Student: The target is 8-oxo-dGTP diphosphatase from Ruminococcus.

Target sequence: MMLSKNHKMVSGRLIKTDKSFADLKLSQKEKISDWLFEEYYSLFKSNGYKYSKDFDDEILSNVYAKIELAEIWLPYGELVKYYYSEKRHYEKRANKLSEL

Starting nanobody: EVQLVESGGGVVQPGGSLRLSCAASGFTFSSYATYWYRQAAGIERELIASINRAGEAYYVKSVKGRFTISRDNSENTMYLQMNSLRAEDTGLYYCAKARPKPYREASGYGSHVDYWGQGTLVTVSS

Tutor: All the structures and binding outcomes we discuss are computed predictions, not measurements.

Student: The first variant changes binder tyrosine 58 to glutamate and tyrosine 59 to arginine. Tyr58 rests against target Lys66, and Tyr59 grazes target Leu69. Is it better, worse or the same?

Tutor: Worse, by prediction. Glu58 forms a salt bridge with target Lys66 and meets Leu69, while Arg59 stays peripheral. The charge pair may not repay the loss of the aromatic rings.

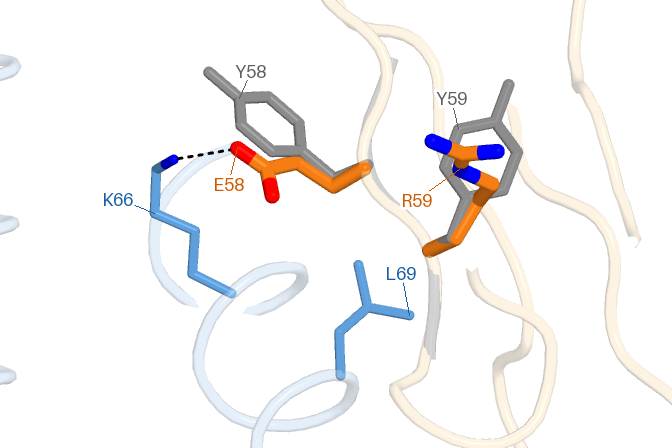
Tyrosine 58 to glutamate and tyrosine 59 to arginine, with old side chains gray, new ones orange, and target Lys66 and Leu69 blue. Here and below, any dashes link polar atoms that lie close in one sampled model; only those that persist from model to model count as bonds in the text.

Student: Should I prioritize tyrosine 58 to phenylalanine with glycine 108 to asparagine? Tyr58 contacts target Lys66, and Gly108 just reaches target Tyr76.

Tutor: No, predicted binding falls steeply. The binder has no reliable placement, so contacts cannot explain why.

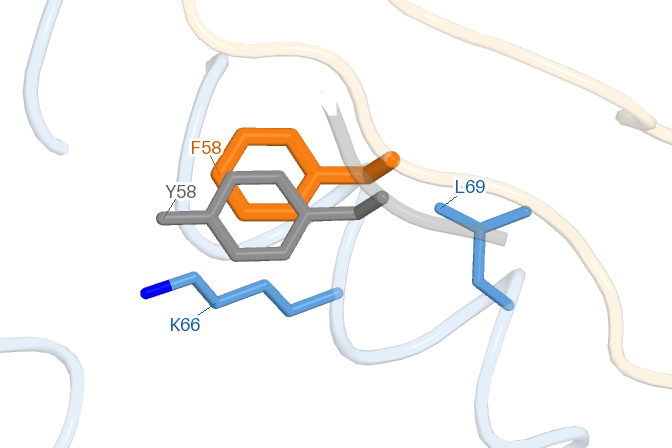
Tyrosine 58 to phenylalanine, beside target Lys66 and Leu69.

Student: What is your verdict on arginine 53 to tyrosine with lysine 101 to asparagine? Arg53 forms a salt bridge with target Glu58, and Lys101 brushes target Asp57.

Tutor: Very unfavourable; modelled binding drops sharply. The pose is uncertain, but removing positive charges beside an acidic patch is a plausible cause.

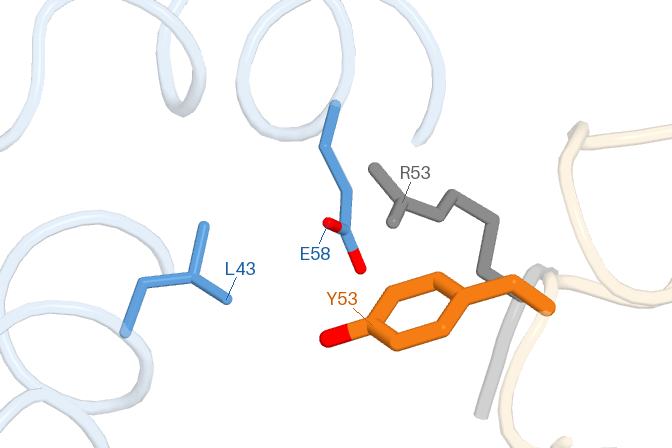
Arginine 53 to tyrosine, laid onto the parent's pose near target Leu43 and Glu58.

Student: How does asparagine 52 to threonine with tyrosine 109 to tryptophan compare? Asn52 meets target Asn62. Tyr109 lies against target Ile15, Trp73, Leu74 and Pro75 and hydrogen-bonds to the Lys16 backbone.

Tutor: It is predicted to bind better, and becomes the parent sequence. The pose shifts, and Trp109 contacts target Tyr64, Glu68, Glu71, Ile72 and Trp73, hydrogen-bonding to the Ile72 backbone. Thr52 hardly reaches target Asn62. The larger ring may suit this partly aromatic surface, though neither mutation is tested alone.

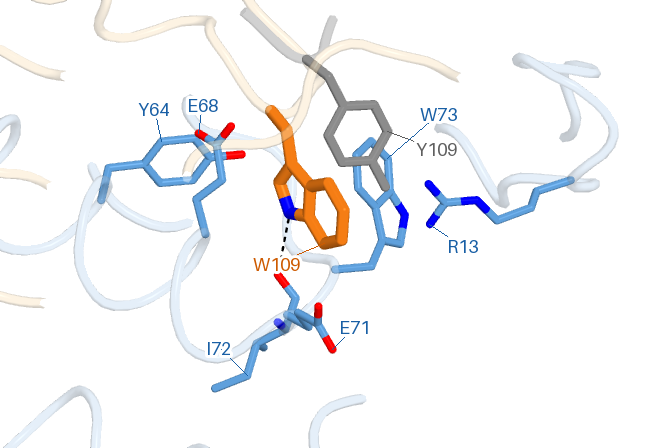
Tyrosine 109 to tryptophan near target Tyr64, Glu68, Ile72 and Trp73, with the old binder laid onto the new pose.

Student: Is tyrosine 58 to arginine with tyrosine 103 to leucine worth prioritizing? Tyr58 still meets target Lys66, and Tyr103 skims target Tyr76.

Tutor: No, expected binding falls. Arg58 puts a positive charge beside target Lys66, probably causing repulsion. Leu103 finds no stable contact, and binder Trp109 loses its hydrogen bond to target Ile72.

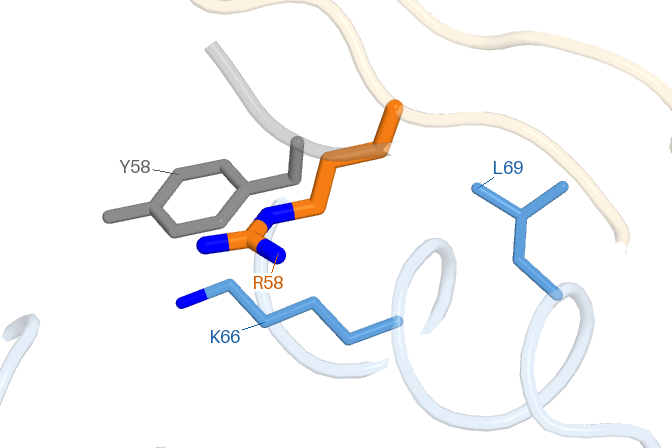
Tyrosine 58 to arginine, beside target Lys66 and Leu69.

Student: How would you judge proline 102 to lysine with tryptophan 109 to lysine? Pro102 touches target Asp57 and Tyr76, and Trp109 covers the patch around target Trp73.

Tutor: Strongly unfavourable for predicted binding, with no dependable pose. Flexible lysines probably replace neither proline's rigidity nor tryptophan's broad face.

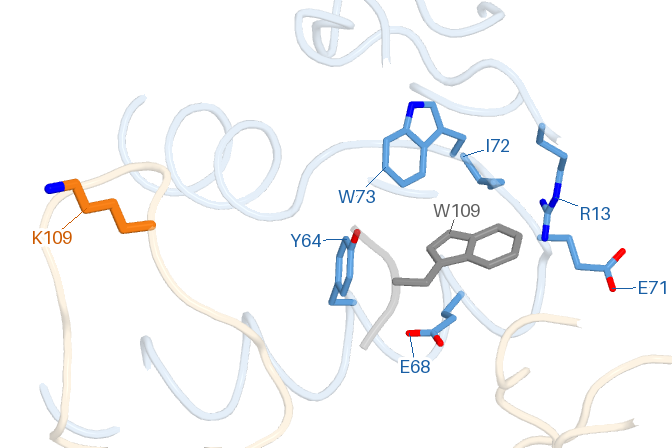
Tryptophan 109 to lysine, laid onto the parent's pose near target Tyr64, Glu68, Glu71 and Trp73.

Student: Is tyrosine 58 to asparagine with histidine 112 to leucine better, worse or the same? Tyr58 leans on target Lys66, and His112 on target Ser61, Tyr64 and Ala65.

Tutor: Better in the prediction, so both join the parent sequence. The new residues keep those partners, and binder Glu56 gains a salt bridge to target Lys66, although binder Tyr37 loses target Glu68. Leucine may suit the largely nonpolar patch, and the smaller Asn58 may leave room for the bridge.

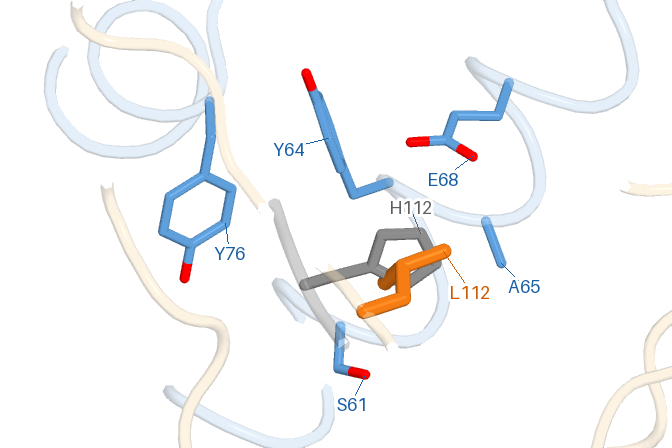
Histidine 112 to leucine, among target Ser61, Tyr64, Ala65 and Tyr76.

Student: Would you prioritize serine 50 to tryptophan with lysine 101 to asparagine? Ser50 lightly touches target Ala65 and Leu69, and Lys101 now rests on target Asp57.

Tutor: No, computed binding falls a long way, and no clear pose emerges. Tryptophan may crowd the target helix, and losing the lysine may also matter.

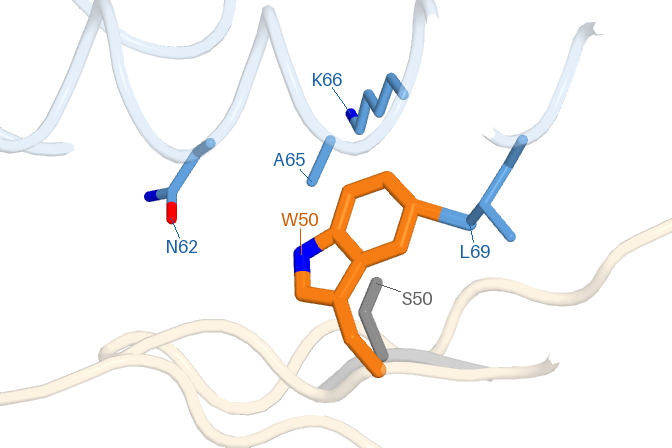
Serine 50 to tryptophan, facing target Asn62, Ala65, Lys66 and Leu69.

Student: What verdict goes to alanine 33 to threonine with proline 102 to arginine? Ala33 grazes target Asn62, and Pro102 contacts target Ser61 and Tyr76.

Tutor: Unfavourable; predicted binding goes down. Thr33 hydrogen-bonds to target Asn62, but Arg102 only brushes target Tyr76. The lost proline packing may outweigh the new bond.

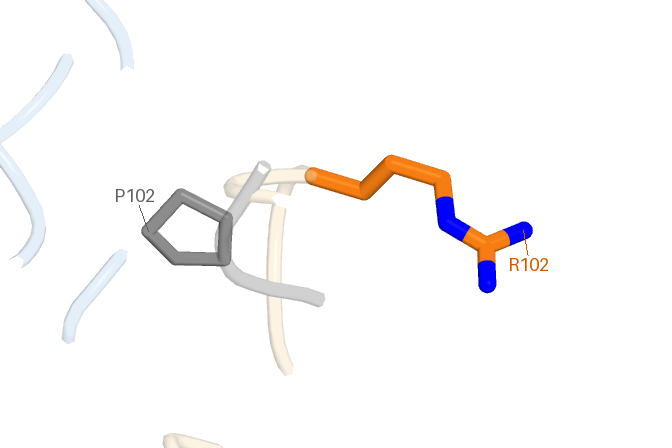
Proline 102 to arginine, with the old binder laid onto the new pose.

Student: How does glutamate 56 to aspartate with proline 100 to aspartate compare? Glu56 pairs with target Lys66 near the like-charged Glu39, and Pro100 skims target Asp57.

Tutor: Predicted binding is about the same, so the parent sequence stays. Asp56 keeps the salt bridge and Asp100 remains marginal, suggesting that a shorter acid suffices at 56.

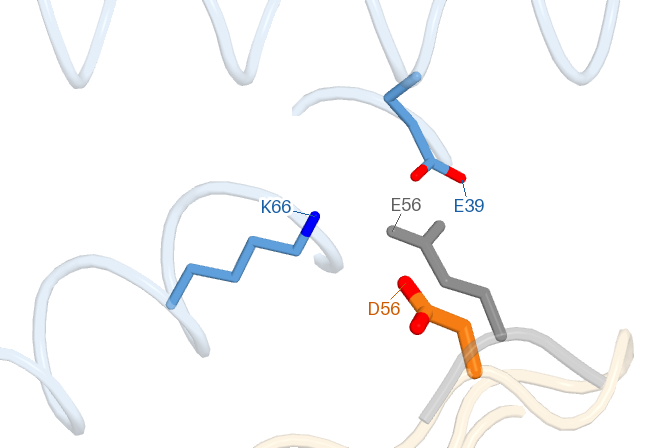
Glutamate 56 to aspartate, with target Glu39 and Lys66.

Student: Should phenylalanine 29 to leucine with alanine 33 to leucine be a priority? Phe29 has no lasting target contact, and Ala33 just reaches target Asn62.

Tutor: Yes, modelled binding rises, and both enter the parent sequence. Leu33 settles against target Ser61, perhaps filling a gap, and binder Arg104 gains contact with target Val80. Leu29 stays off the interface, though it could contribute indirectly.

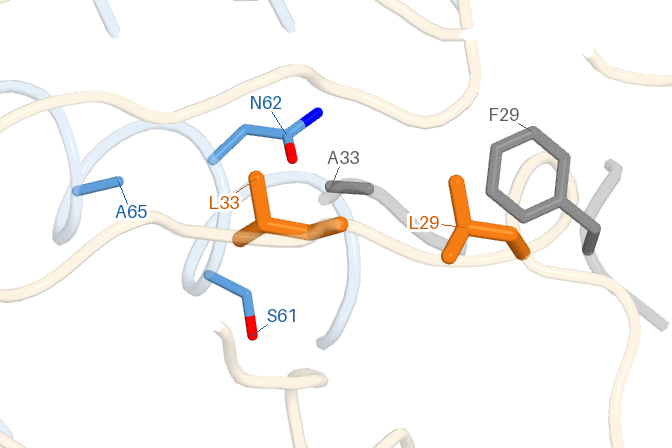
Alanine 33 to leucine and phenylalanine 29 to leucine, with target Ser61, Asn62 and Ala65.

Student: How do you rate serine 50 to tryptophan with arginine 104 to isoleucine? Ser50 borders target Ala65 and Leu69. Arg104 lies on target Val80 and Tyr84, hydrogen-bonding to the latter.

Tutor: Very unfavourable; expected binding plunges and the pose is unresolved. Isoleucine's side chain cannot make that hydrogen bond, but both Trp50 variants fare badly, so crowding is also suspect.

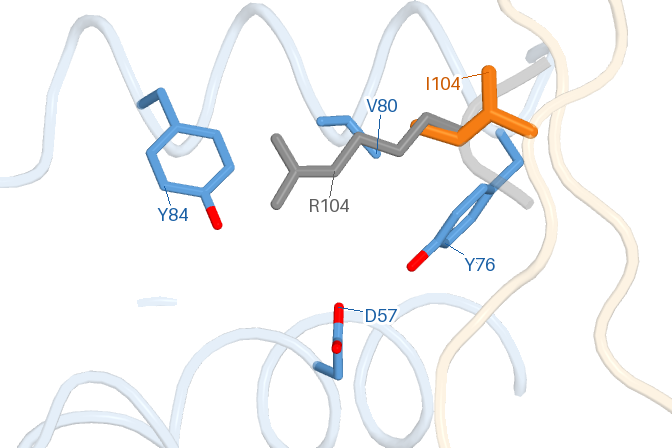
Arginine 104 to isoleucine, laid onto the parent's pose near target Val80 and Tyr84.

Student: Is leucine 33 to arginine with glycine 110 to asparagine better, worse or the same? Leu33 touches target Ser61, and Gly110 grazes target Glu68.

Tutor: Far worse, as modelled. Arg33 hydrogen-bonds to target Asn62 and meets Ala65, while Asn110 has no steady partner. Binder Val60, Pro102 and Arg104 lose contacts, so the long arginine or the loss of a flexible glycine may disturb the wider fit.

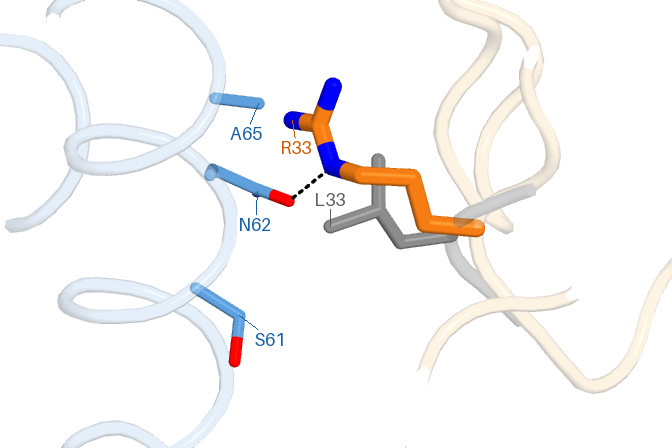
Leucine 33 to arginine, facing target Ser61, Asn62 and Ala65.

Student: Should I prioritize leucine 33 to asparagine with proline 102 to phenylalanine? Leu33 sits on target Ser61, and Pro102 on target Asp57 and Tyr76.

Tutor: No, predicted binding falls. Asn33 hydrogen-bonds to target Ser61 and Asn62, while Phe102 meets target Leu60 and makes a backbone hydrogen bond to Asp57. The pose shifts, and binder Trp109 trades target Val10 and Glu68 for Thr17 and Leu74, possibly a poorer arrangement.

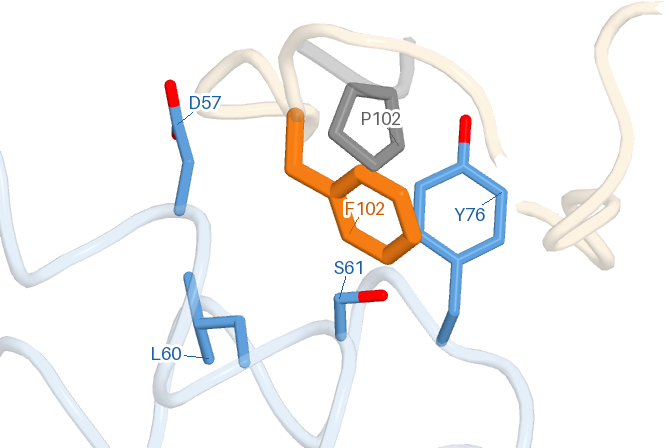
Proline 102 to phenylalanine, among target Asp57, Leu60, Ser61 and Tyr76.

Student: What is the verdict on arginine 53 to tyrosine with tryptophan 109 to methionine? Arg53 pairs with target Glu58, and Trp109 contacts target Val10, Glu68, Glu71 and Trp73.

Tutor: Strongly unfavourable for computed binding, with no trustworthy pose. Losing the salt bridge, the large ring or both could be responsible.

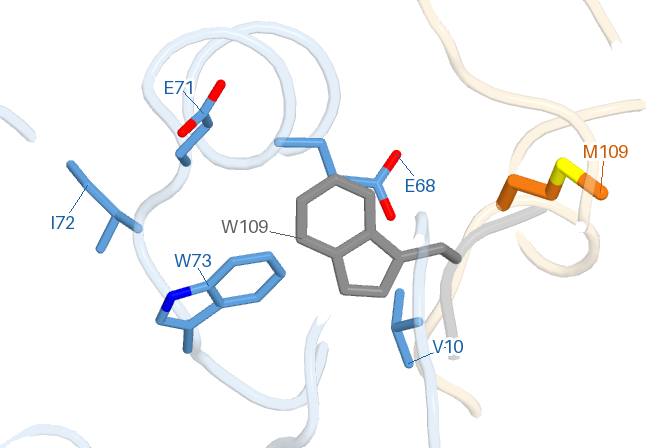
Tryptophan 109 to methionine, near target Val10, Glu68, Glu71 and Trp73.

Student: How does leucine 33 to glycine with tryptophan 109 to tyrosine compare? Leu33 meets target Ser61, and Trp109 covers that same patch around target Trp73.

Tutor: Worse, by prediction. Gly33 makes no steady contact, and Tyr109 only skims target Tyr64, Trp73 and Leu74. Both smaller residues probably leave surface uncovered.

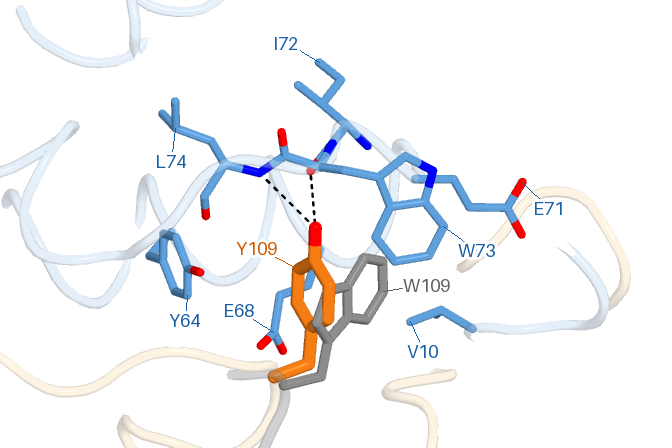
Tryptophan 109 to tyrosine, near target Tyr64, Glu68, Trp73 and Leu74.

Student: Does asparagine 58 to glutamate with leucine 112 to tyrosine deserve priority? Asn58 touches target Lys66, and Leu112 lies against target Tyr64 and Tyr76.

Tutor: No, modelled binding falls sharply. Tyr112 keeps target Tyr64 and hydrogen-bonds to Glu68, but leaves Tyr76. Binder Glu58 bridges to target Lys66 while binder Glu56 loses its bridge, so the acids may compete for that lysine.

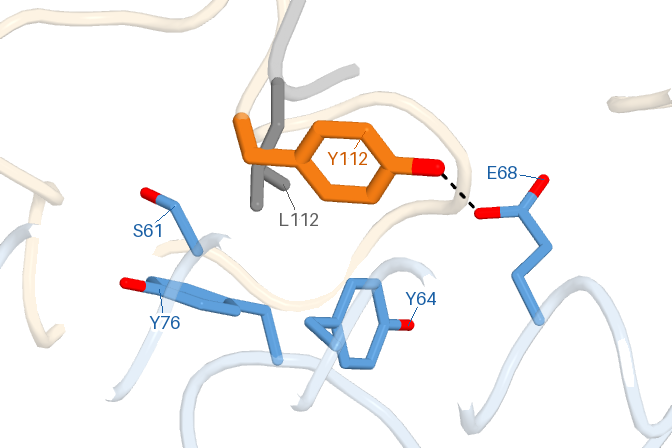
Leucine 112 to tyrosine, among target Tyr64, Glu68 and Tyr76.

Student: How would you judge asparagine 58 to tyrosine with tryptophan 109 to tyrosine? Asn58 contacts target Lys66, and Trp109 the surface around target Trp73.

Tutor: Very unfavourable; predicted binding drops greatly, without a settled pose. Both mutations restore starting residues, suggesting that the parent sequence depends on Asn58, Trp109 or both.

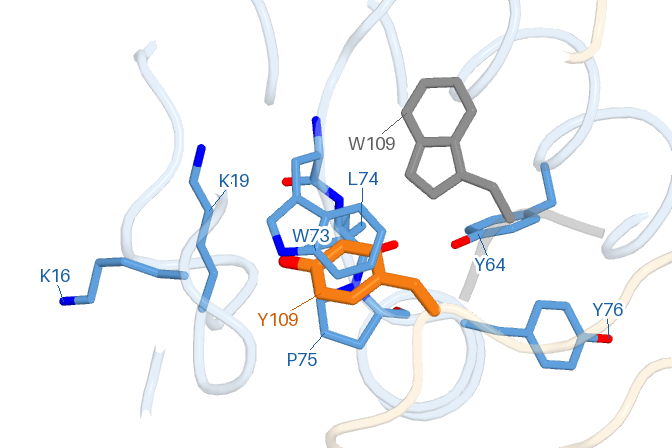
Tryptophan 109 to tyrosine, laid onto the parent's pose near target Lys16, Trp73, Leu74 and Pro75.

Student: Is serine 50 to arginine with tyrosine 59 to asparagine better, worse or the same? Both old residues brush target Leu69, and Ser50 also grazes target Ala65.

Tutor: Much worse in the prediction. There is no reliable pose to explain it, though position 50 may again lack room for a large side chain.

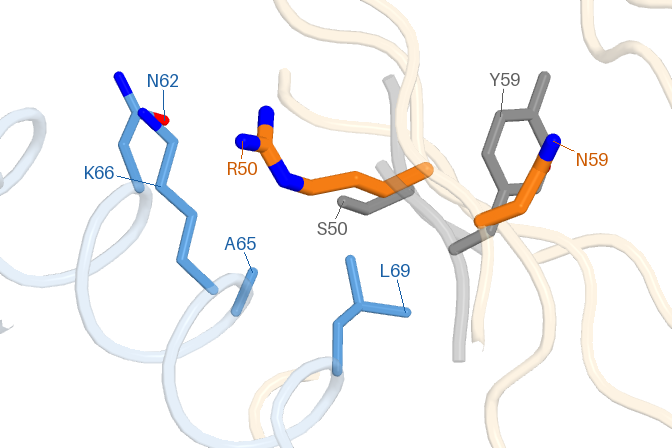
Serine 50 to arginine and tyrosine 59 to asparagine, with target Asn62, Ala65, Lys66 and Leu69.

Student: Which design is best overall?

Tutor: The one carrying Leu29, Leu33, Thr52, Asn58, Trp109 and Leu112. It is predicted to bind far better than the start, with a confidently modelled interface.

Final sequence: EVQLVESGGGVVQPGGSLRLSCAASGFTLSSYLTYWYRQAAGIERELIASITRAGEANYVKSVKGRFTISRDNSENTMYLQMNSLRAEDTGLYYCAKARPKPYREASGWGSLVDYWGQGTLVTVSS

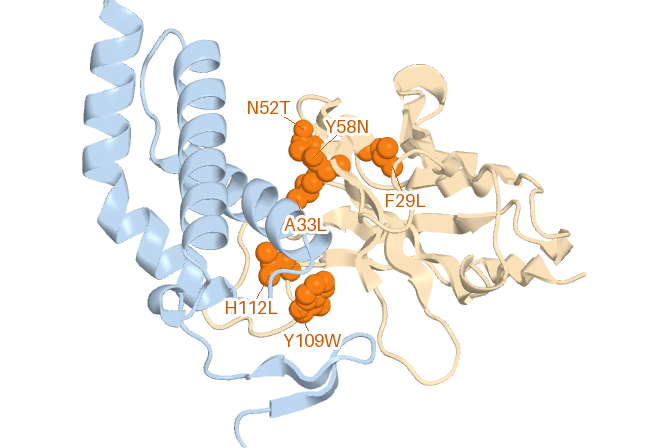
The final complex, with the target pale blue, the binder pale orange and side chains that differ from the start as orange spheres.

Student: What does this target want from a binder?

Tutor: The mutations come in pairs, so individual preferences are inferences. The predictions favor tryptophan at binder position 109, against target Val10, Glu68, Glu71 and Trp73. They favor leucine at 112, by target Tyr64 and Tyr76, leucine at 33, by target Ser61, and proline at 102, by target Asp57 and Tyr76.

Around that packing, they favor binder Arg53 opposite target Glu58, binder Arg104 on target Val80 and Tyr84, and an acid at 56 with a neutral asparagine at 58 beside target Lys66. They disfavor bulk at binder position 50, either charge at 58, smaller residues at 109, and trading packing at 33 or 112 for new hydrogen bonds.